# Shaping a minibinder against the HssS histidine kinase domain

The target is the histidine kinase domain of the heme sensor protein HssS from Staphylococcus aureus.

Target sequence: NVSHEIKTPLTHIHHLLSELQQTSDNTLRQQYINDIYTITTQLSGLTTELLLLSELDNHQHLLFDDKIQVDQLIKDIIRHEQFAADEKSLIILADLESINFLGNQRLLHQALSNLLINAIKYTDVGGAIDIALQHSHNNIIFTISNDGSPISPQAEARLFERFYKVSKHDNSNGLGLAITKSIIELHHGTIQFTQSNEYVTTFTITLPNNS

Starting binder sequence: ELSEKEKEAVKLFRKKAKEKKAAGEKSIYLYAGYDEEIGATKFEAFIDGKIIEFDNDKELVEYLNR

Every structure and every change in binding described here is predicted, not measured.

## The binder's first strand and nearby loops

What happens with asparagine in place of the binder's Ser27, in a loop, and leucine in place of its Ala32, on the first strand? The starting design has no reliable placement on the target, so neither old residue has contacts to describe. The predicted effect is neutral. The mutant's placement is also uncertain, which tells us little about either position. The starting design remains the template, meaning the best design so far, from which each mutant is made.

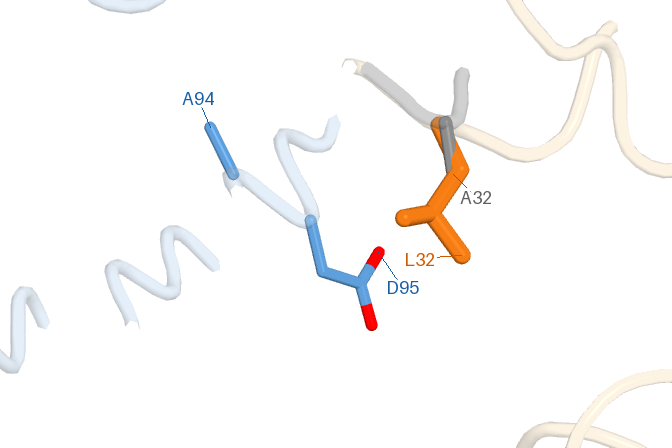
Leucine in place of Ala32, with the old side chain gray, the new one orange, and the target's Ala94 and Asp95 blue. In every panel, a dashed line is a polar contact in that particular model; some don't hold up in repeat predictions, and the text doesn't count them.

How about alanine in place of Ser27, on its own? Again the predicted effect is neutral, and serine stays. Ala27 rests against the target's Asp86 and hydrogen-bonds to it through the backbone, but this foothold seems too small to matter.

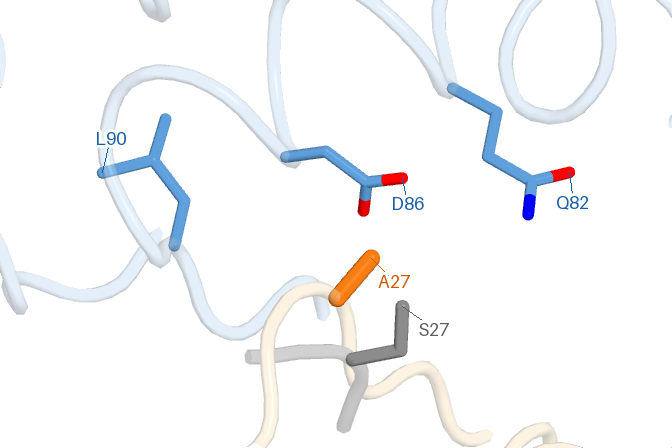
Alanine in place of Ser27, with the target's Gln82, Asp86 and Leu90.

What if the same template takes asparagine in place of Gly33, on the first strand, and lysine in place of Phe46, on the second? The predicted effect is positive, and this mutant becomes the template. Asn33 hydrogen-bonds to the target's Lys75 and to the backbone of its Leu96, while Lys46 finds no lasting partner. Those bonds may help fix the strand in position, but the mutations arrive together, so neither can take the credit alone.

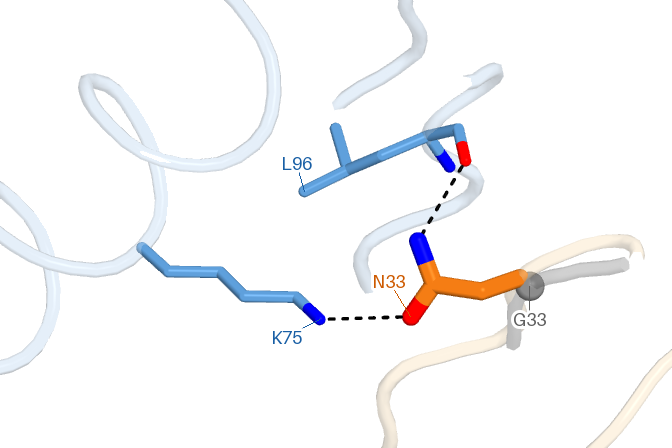
Asparagine in place of Gly33, with the target's Lys75 and Leu96.

Leu2, in a loop at the binder's amino terminus, lies against the target's Asp95. What does glutamate in place of Leu2 do? Its predicted effect is neutral, so leucine is kept. Glu2 brings a negative charge close to that of Asp95, which ought to be unfavorable, but a mobile chain end may accommodate the repulsion.

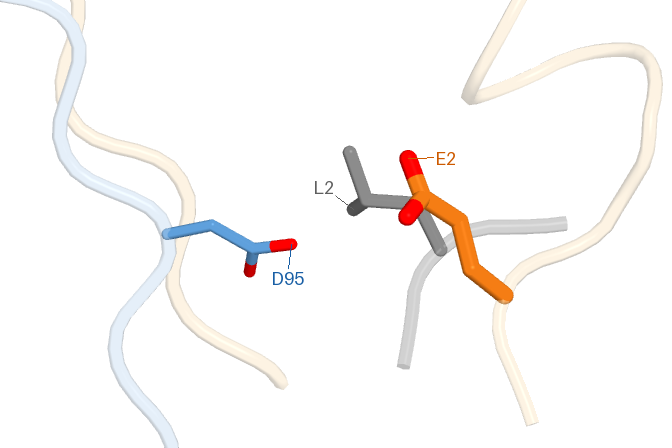
Glutamate in place of Leu2, with the target's Asp95.

The binder's Ala32 meets the target through backbone hydrogen bonds with Ala94 and Leu96, as neighboring strands do in a sheet. Does methionine in place of Ala32 make a difference? It has a positive predicted effect and is carried forward. Met32 keeps the pairing and lays its side chain over the target's Leu93, Ala94 and Asp95. Its length and flexibility probably let it cover surface that alanine cannot reach.

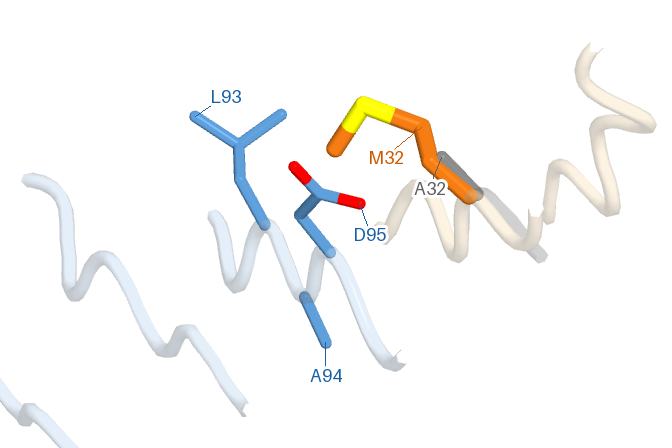
Methionine in place of Ala32, with the target's Leu93, Ala94 and Asp95.

Given those contacts, what would you expect from threonine in place of Met32? The predicted effect is strongly negative, and methionine stays. Thr32 retains the backbone pairing and hydrogen-bonds to the target's Asp95, and Asn33 regains a bond to the target's Lys75 that the template lacks. Methionine's packing is gone, however. A short, polar side chain appears to be a poor substitute, even with added hydrogen bonds.

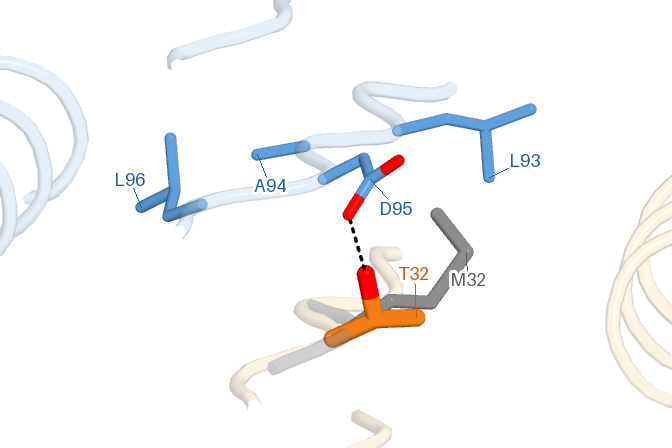
Threonine in place of Met32, with the target's Leu93, Ala94, Asp95 and Leu96.

Next door, Asn33 hydrogen-bonds to the backbone of the target's Leu96. How does phenylalanine in place of Asn33 fare? Here the predicted effect is negative, leaving the template unchanged. The ring only grazes the target's Lys75 and Leu96, so it likely gives up a hydrogen bond for very little packing.

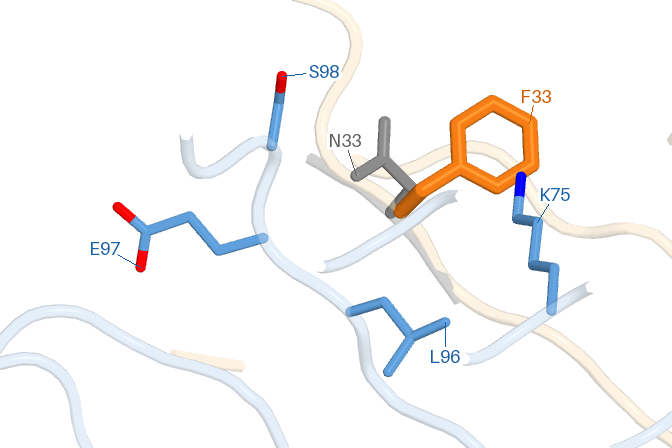
Phenylalanine in place of Asn33, with the target's Lys75, Leu96, Glu97 and Ser98.

## The binder's first helix and the loop after it

Phe13, on the binder's first helix, sits against the target's Leu93, and Ser27 hydrogen-bonds to the target's Asp86. What follows from glutamate in place of Phe13 together with tyrosine in place of Ser27? The pair has a strongly negative predicted effect and is dropped. The binder can no longer be placed with confidence. A charge facing nonpolar Leu93 could be responsible, as could a bulky ring in the loop, and this mutant cannot separate the two.

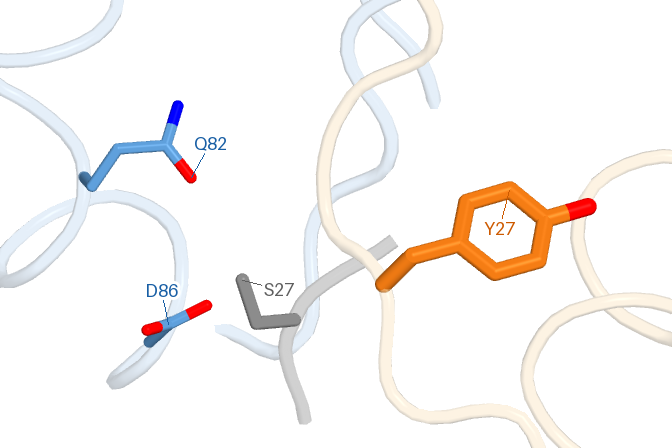
Tyrosine in place of Ser27, with the target's Gln82 and Asp86.

On the same helix, Arg14 touches the target's Leu93 and forms a salt bridge with its Asp130. What about asparagine in place of Arg14? The predicted effect is strongly negative, so arginine remains. Once more, no dependable binding arrangement emerges. Asparagine is short and uncharged, and presumably replaces neither the packing of arginine's long stem nor the attraction at its tip.

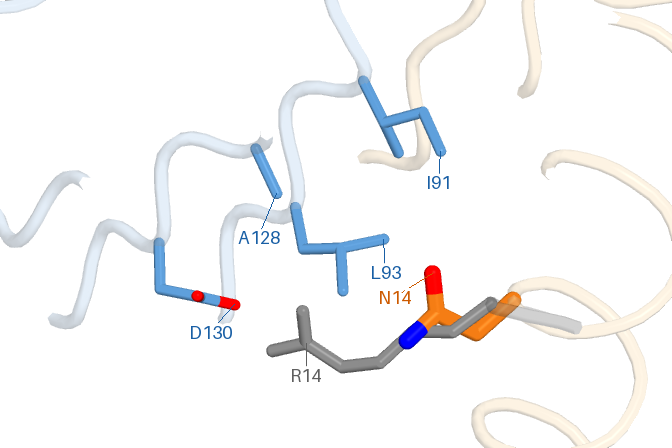
Asparagine in place of Arg14, with the target's Ile91, Leu93, Ala128 and Asp130.

## Along the target's helix

Tyr31, on the binder's first strand, contacts Lys75 and Ile78 on a target helix and Ala94 on the target strand beside it. Where does isoleucine in place of Tyr31 take us? The predicted effect is strongly positive, giving a new template. Ile31 still meets Lys75 and Ile78, though not Ala94. In the binder's loop, Lys26 now touches the target's Asp86, while Ser27 gains contact with Ala85 and a backbone hydrogen bond to Asp86. Met32, meanwhile, loses touch with the target's Leu93. A compact, branched side chain that favors strands may let the whole segment seat better.

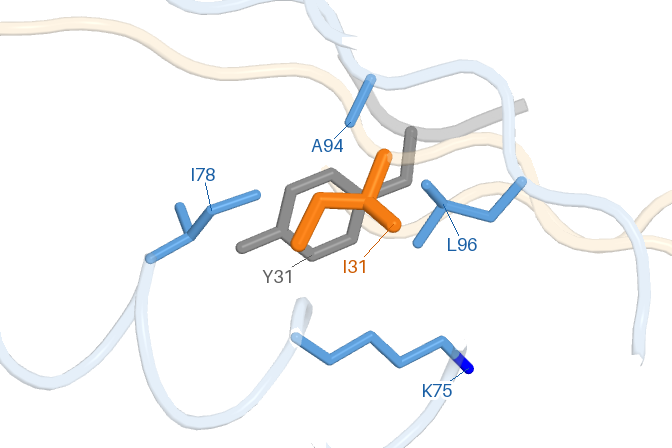
Isoleucine in place of Tyr31, with the target's Lys75, Ile78, Ala94 and Leu96.

On the same face of the binder's strand, Tyr29 nestles against the target's Ile78, Gln82 and Ile92. What comes of serine in place of Tyr29? The predicted effect is negative, and tyrosine is retained. Ser29 reaches only Ile92, and the binder's Lys46 loses a hydrogen bond it now makes to Gln82 in the template. Serine is probably too small and polar to cover this largely nonpolar patch.

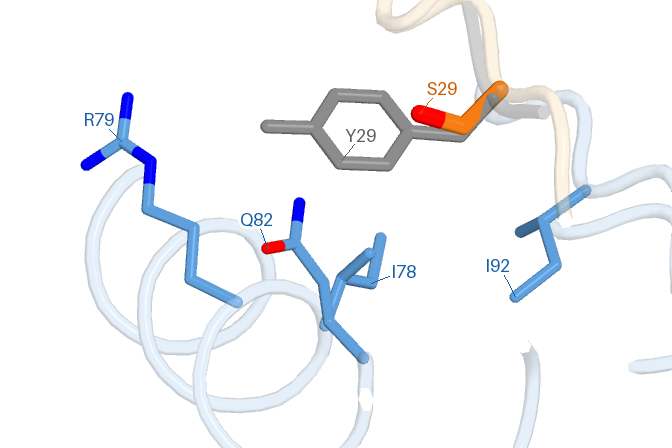
Serine in place of Tyr29, with the target's Ile78, Arg79, Gln82 and Ile92.

And isoleucine in place of Tyr29, among the same neighbors? This time the predicted effect is neutral, and the template stands. Ile29 touches both Ile78 and Ile92 of the target, although Ser27 loses a hydrogen bond to the target's Gln82. Covering the isoleucines seems to matter more than having an aromatic ring.

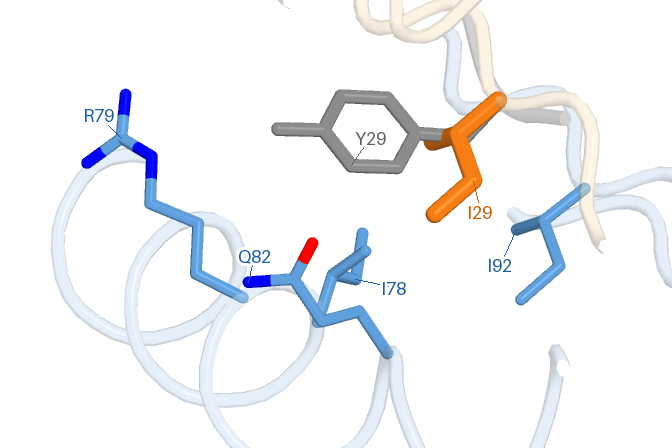
Isoleucine in place of Tyr29, with the target's Ile78, Arg79, Gln82 and Ile92.

By now the binder's Ser27 hydrogen-bonds to the target's Gln82 and Asp86 and fits against Ala85, Asp86 and Leu90. What would arginine in place of Ser27 do? The predicted effect comes out negative, so serine stays. Arg27 touches Asp86 and forms a salt bridge with it, but the binder's Lys46 loses its own bridge to Asp86 and its bond to Gln82. The binder's Ile28 also loses its backbone pairing with Leu90. The long side chain likely disrupts more than its charge repays.

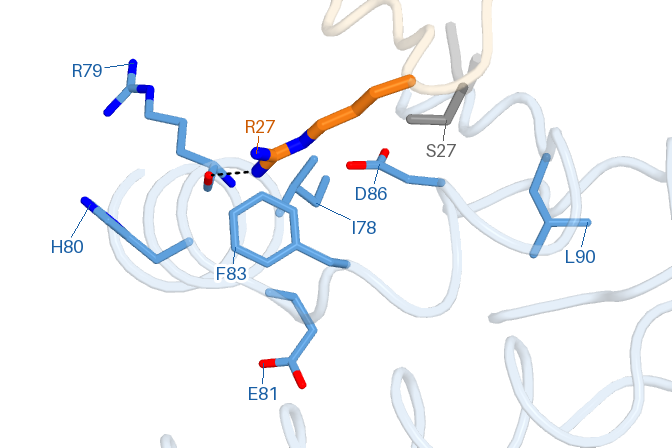
Arginine in place of Ser27, with target residues including Ile78, Arg79, Asp86 and Leu90.

## On either side of the paired strands

Lys21, on the binder's first helix, contacts the target's Ser89, Ile91 and Gly126, hydrogen-bonding to the backbone of Gly126. How does the design respond to isoleucine in place of Lys21? The predicted effect is positive, and the mutation joins the template. Ile21 lets go of Gly126 but stays against Ser89 and Ile91, and the backbone of the binder's Lys26 gains hydrogen bonds to Ser89. A nonpolar partner may suit Ile91 better and allow the loop to settle closer.

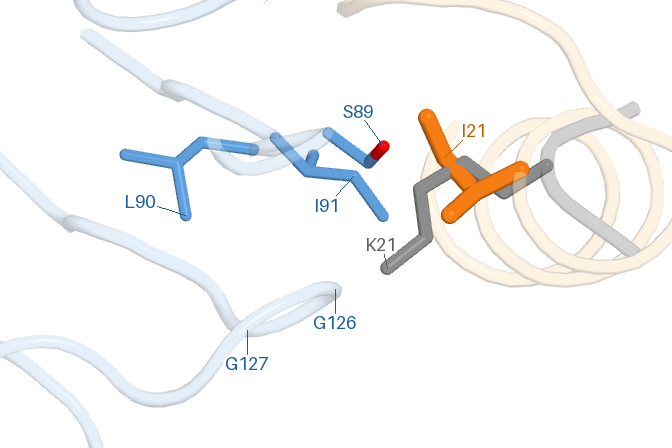
Isoleucine in place of Lys21, with the target's Ser89, Leu90, Ile91, Gly126 and Gly127.

In this template, Tyr29 still lies against the target's Ile78, Gln82 and Ile92. What does isoleucine in place of Tyr29 do here? The predicted effect is again neutral, and tyrosine stays. Ile29 reaches the same residues, while Lys26 loses its backbone pairing with the target's Ser89, and Ser27 and Lys46 each give up an interaction with Gln82. Either sizable side chain appears able to fill this site.

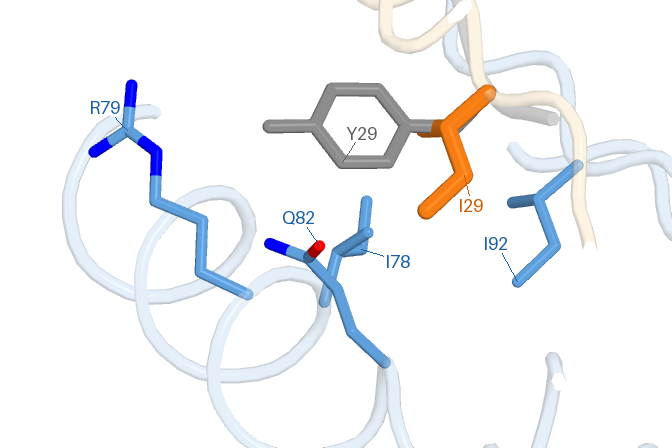
Isoleucine in place of Tyr29, shown with the target's Ile78, Arg79, Gln82 and Ile92.

The binder's Asn33 now leans on the target's Lys75 and hydrogen-bonds to Asp71, Lys75 and the backbone of Leu96. What is your guess for phenylalanine in place of Asn33 in this setting? The predicted effect is neutral, and asparagine is kept. Phe33 rests on Lys75, and Ile31 gains contact with the target's Ala94 and Leu96, while the binder's Tyr34 loses its backbone pairing with Leu96. Added packing may offset the lost hydrogen bonds here, whereas the same ring in the earlier template hardly reaches the target.

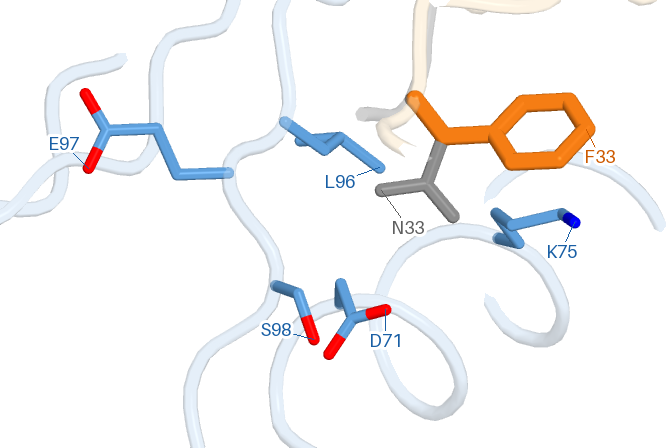
Phenylalanine in place of Asn33, with the target's Asp71, Lys75, Leu96, Glu97 and Ser98.

Ala17, a helical turn from Ile21, also touches the target's Ile91. What happens with leucine in place of Ala17? The predicted effect is strongly negative, and alanine remains. Leu17 still meets Ile91, but Phe13 comes away from the target's Leu93, Lys26 loses its backbone pairing with Ser89, and Ser27 loses its bond to Gln82. The larger side chain probably wedges the helix away from the target.

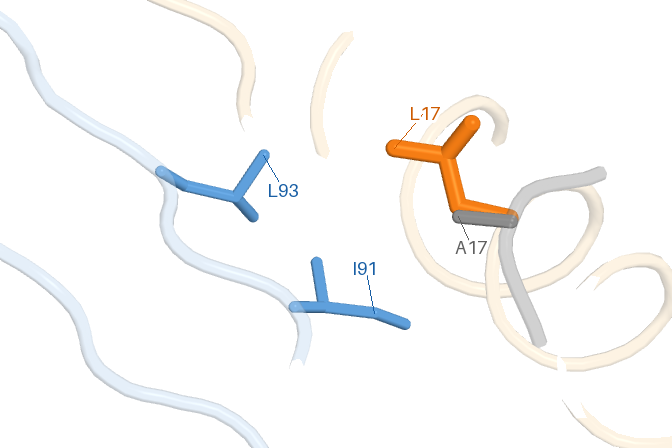
Leucine in place of Ala17, with the target's Ile91 and Leu93.

## The whole interface

The best design overall has isoleucine in place of both Lys21 and Tyr31, methionine in place of Ala32, asparagine in place of Gly33 and lysine in place of Phe46. Relative to the start, the predicted effect is strongly positive, and the interface is modelled with confidence.

Final binder sequence: ELSEKEKEAVKLFRKKAKEKIAAGEKSIYLIMNYDEEIGATKFEAKIDGKIIEFDNDKELVEYLNR

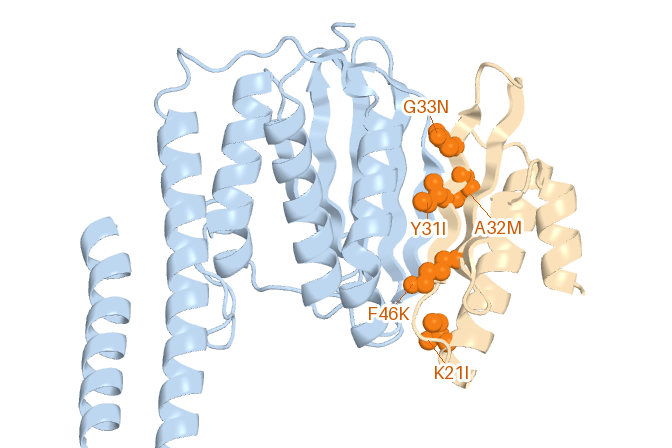
The whole final complex, with the target pale blue, the binder pale orange, and side chains that differ from the start as orange spheres.

So what does this target want from a binder? The predictions favor a strand, here Ile28 to Tyr34, whose backbone pairs with the target from Leu90 to Leu96. Facing the target's Ile78, they favor a compact hydrophobic residue at binder position 31 and either tyrosine or isoleucine at 29. Position 32 does best with long, flexible methionine. At 33, hydrogen-bonding asparagine is the safer choice, since phenylalanine matches it in only one setting.

Around the target's Gln82 and Asp86, the favored arrangement has a small serine at binder position 27 and lysine at 46, though the lysine's contribution is never isolated. The binder's Glu44 adds a modelled salt bridge to the target's Arg79, also untested. On the binder's helix, the predictions favor alanine at 17 and isoleucine at 21 against the target's Ile91, arginine at 14 reaching Asp130, and probably phenylalanine at 13 over Leu93.

They disfavor short polar side chains at binder positions 14, 29 and 32, and extra bulk at 17 and 27, where a residue can make a plausible contact of its own while costing its neighbors theirs.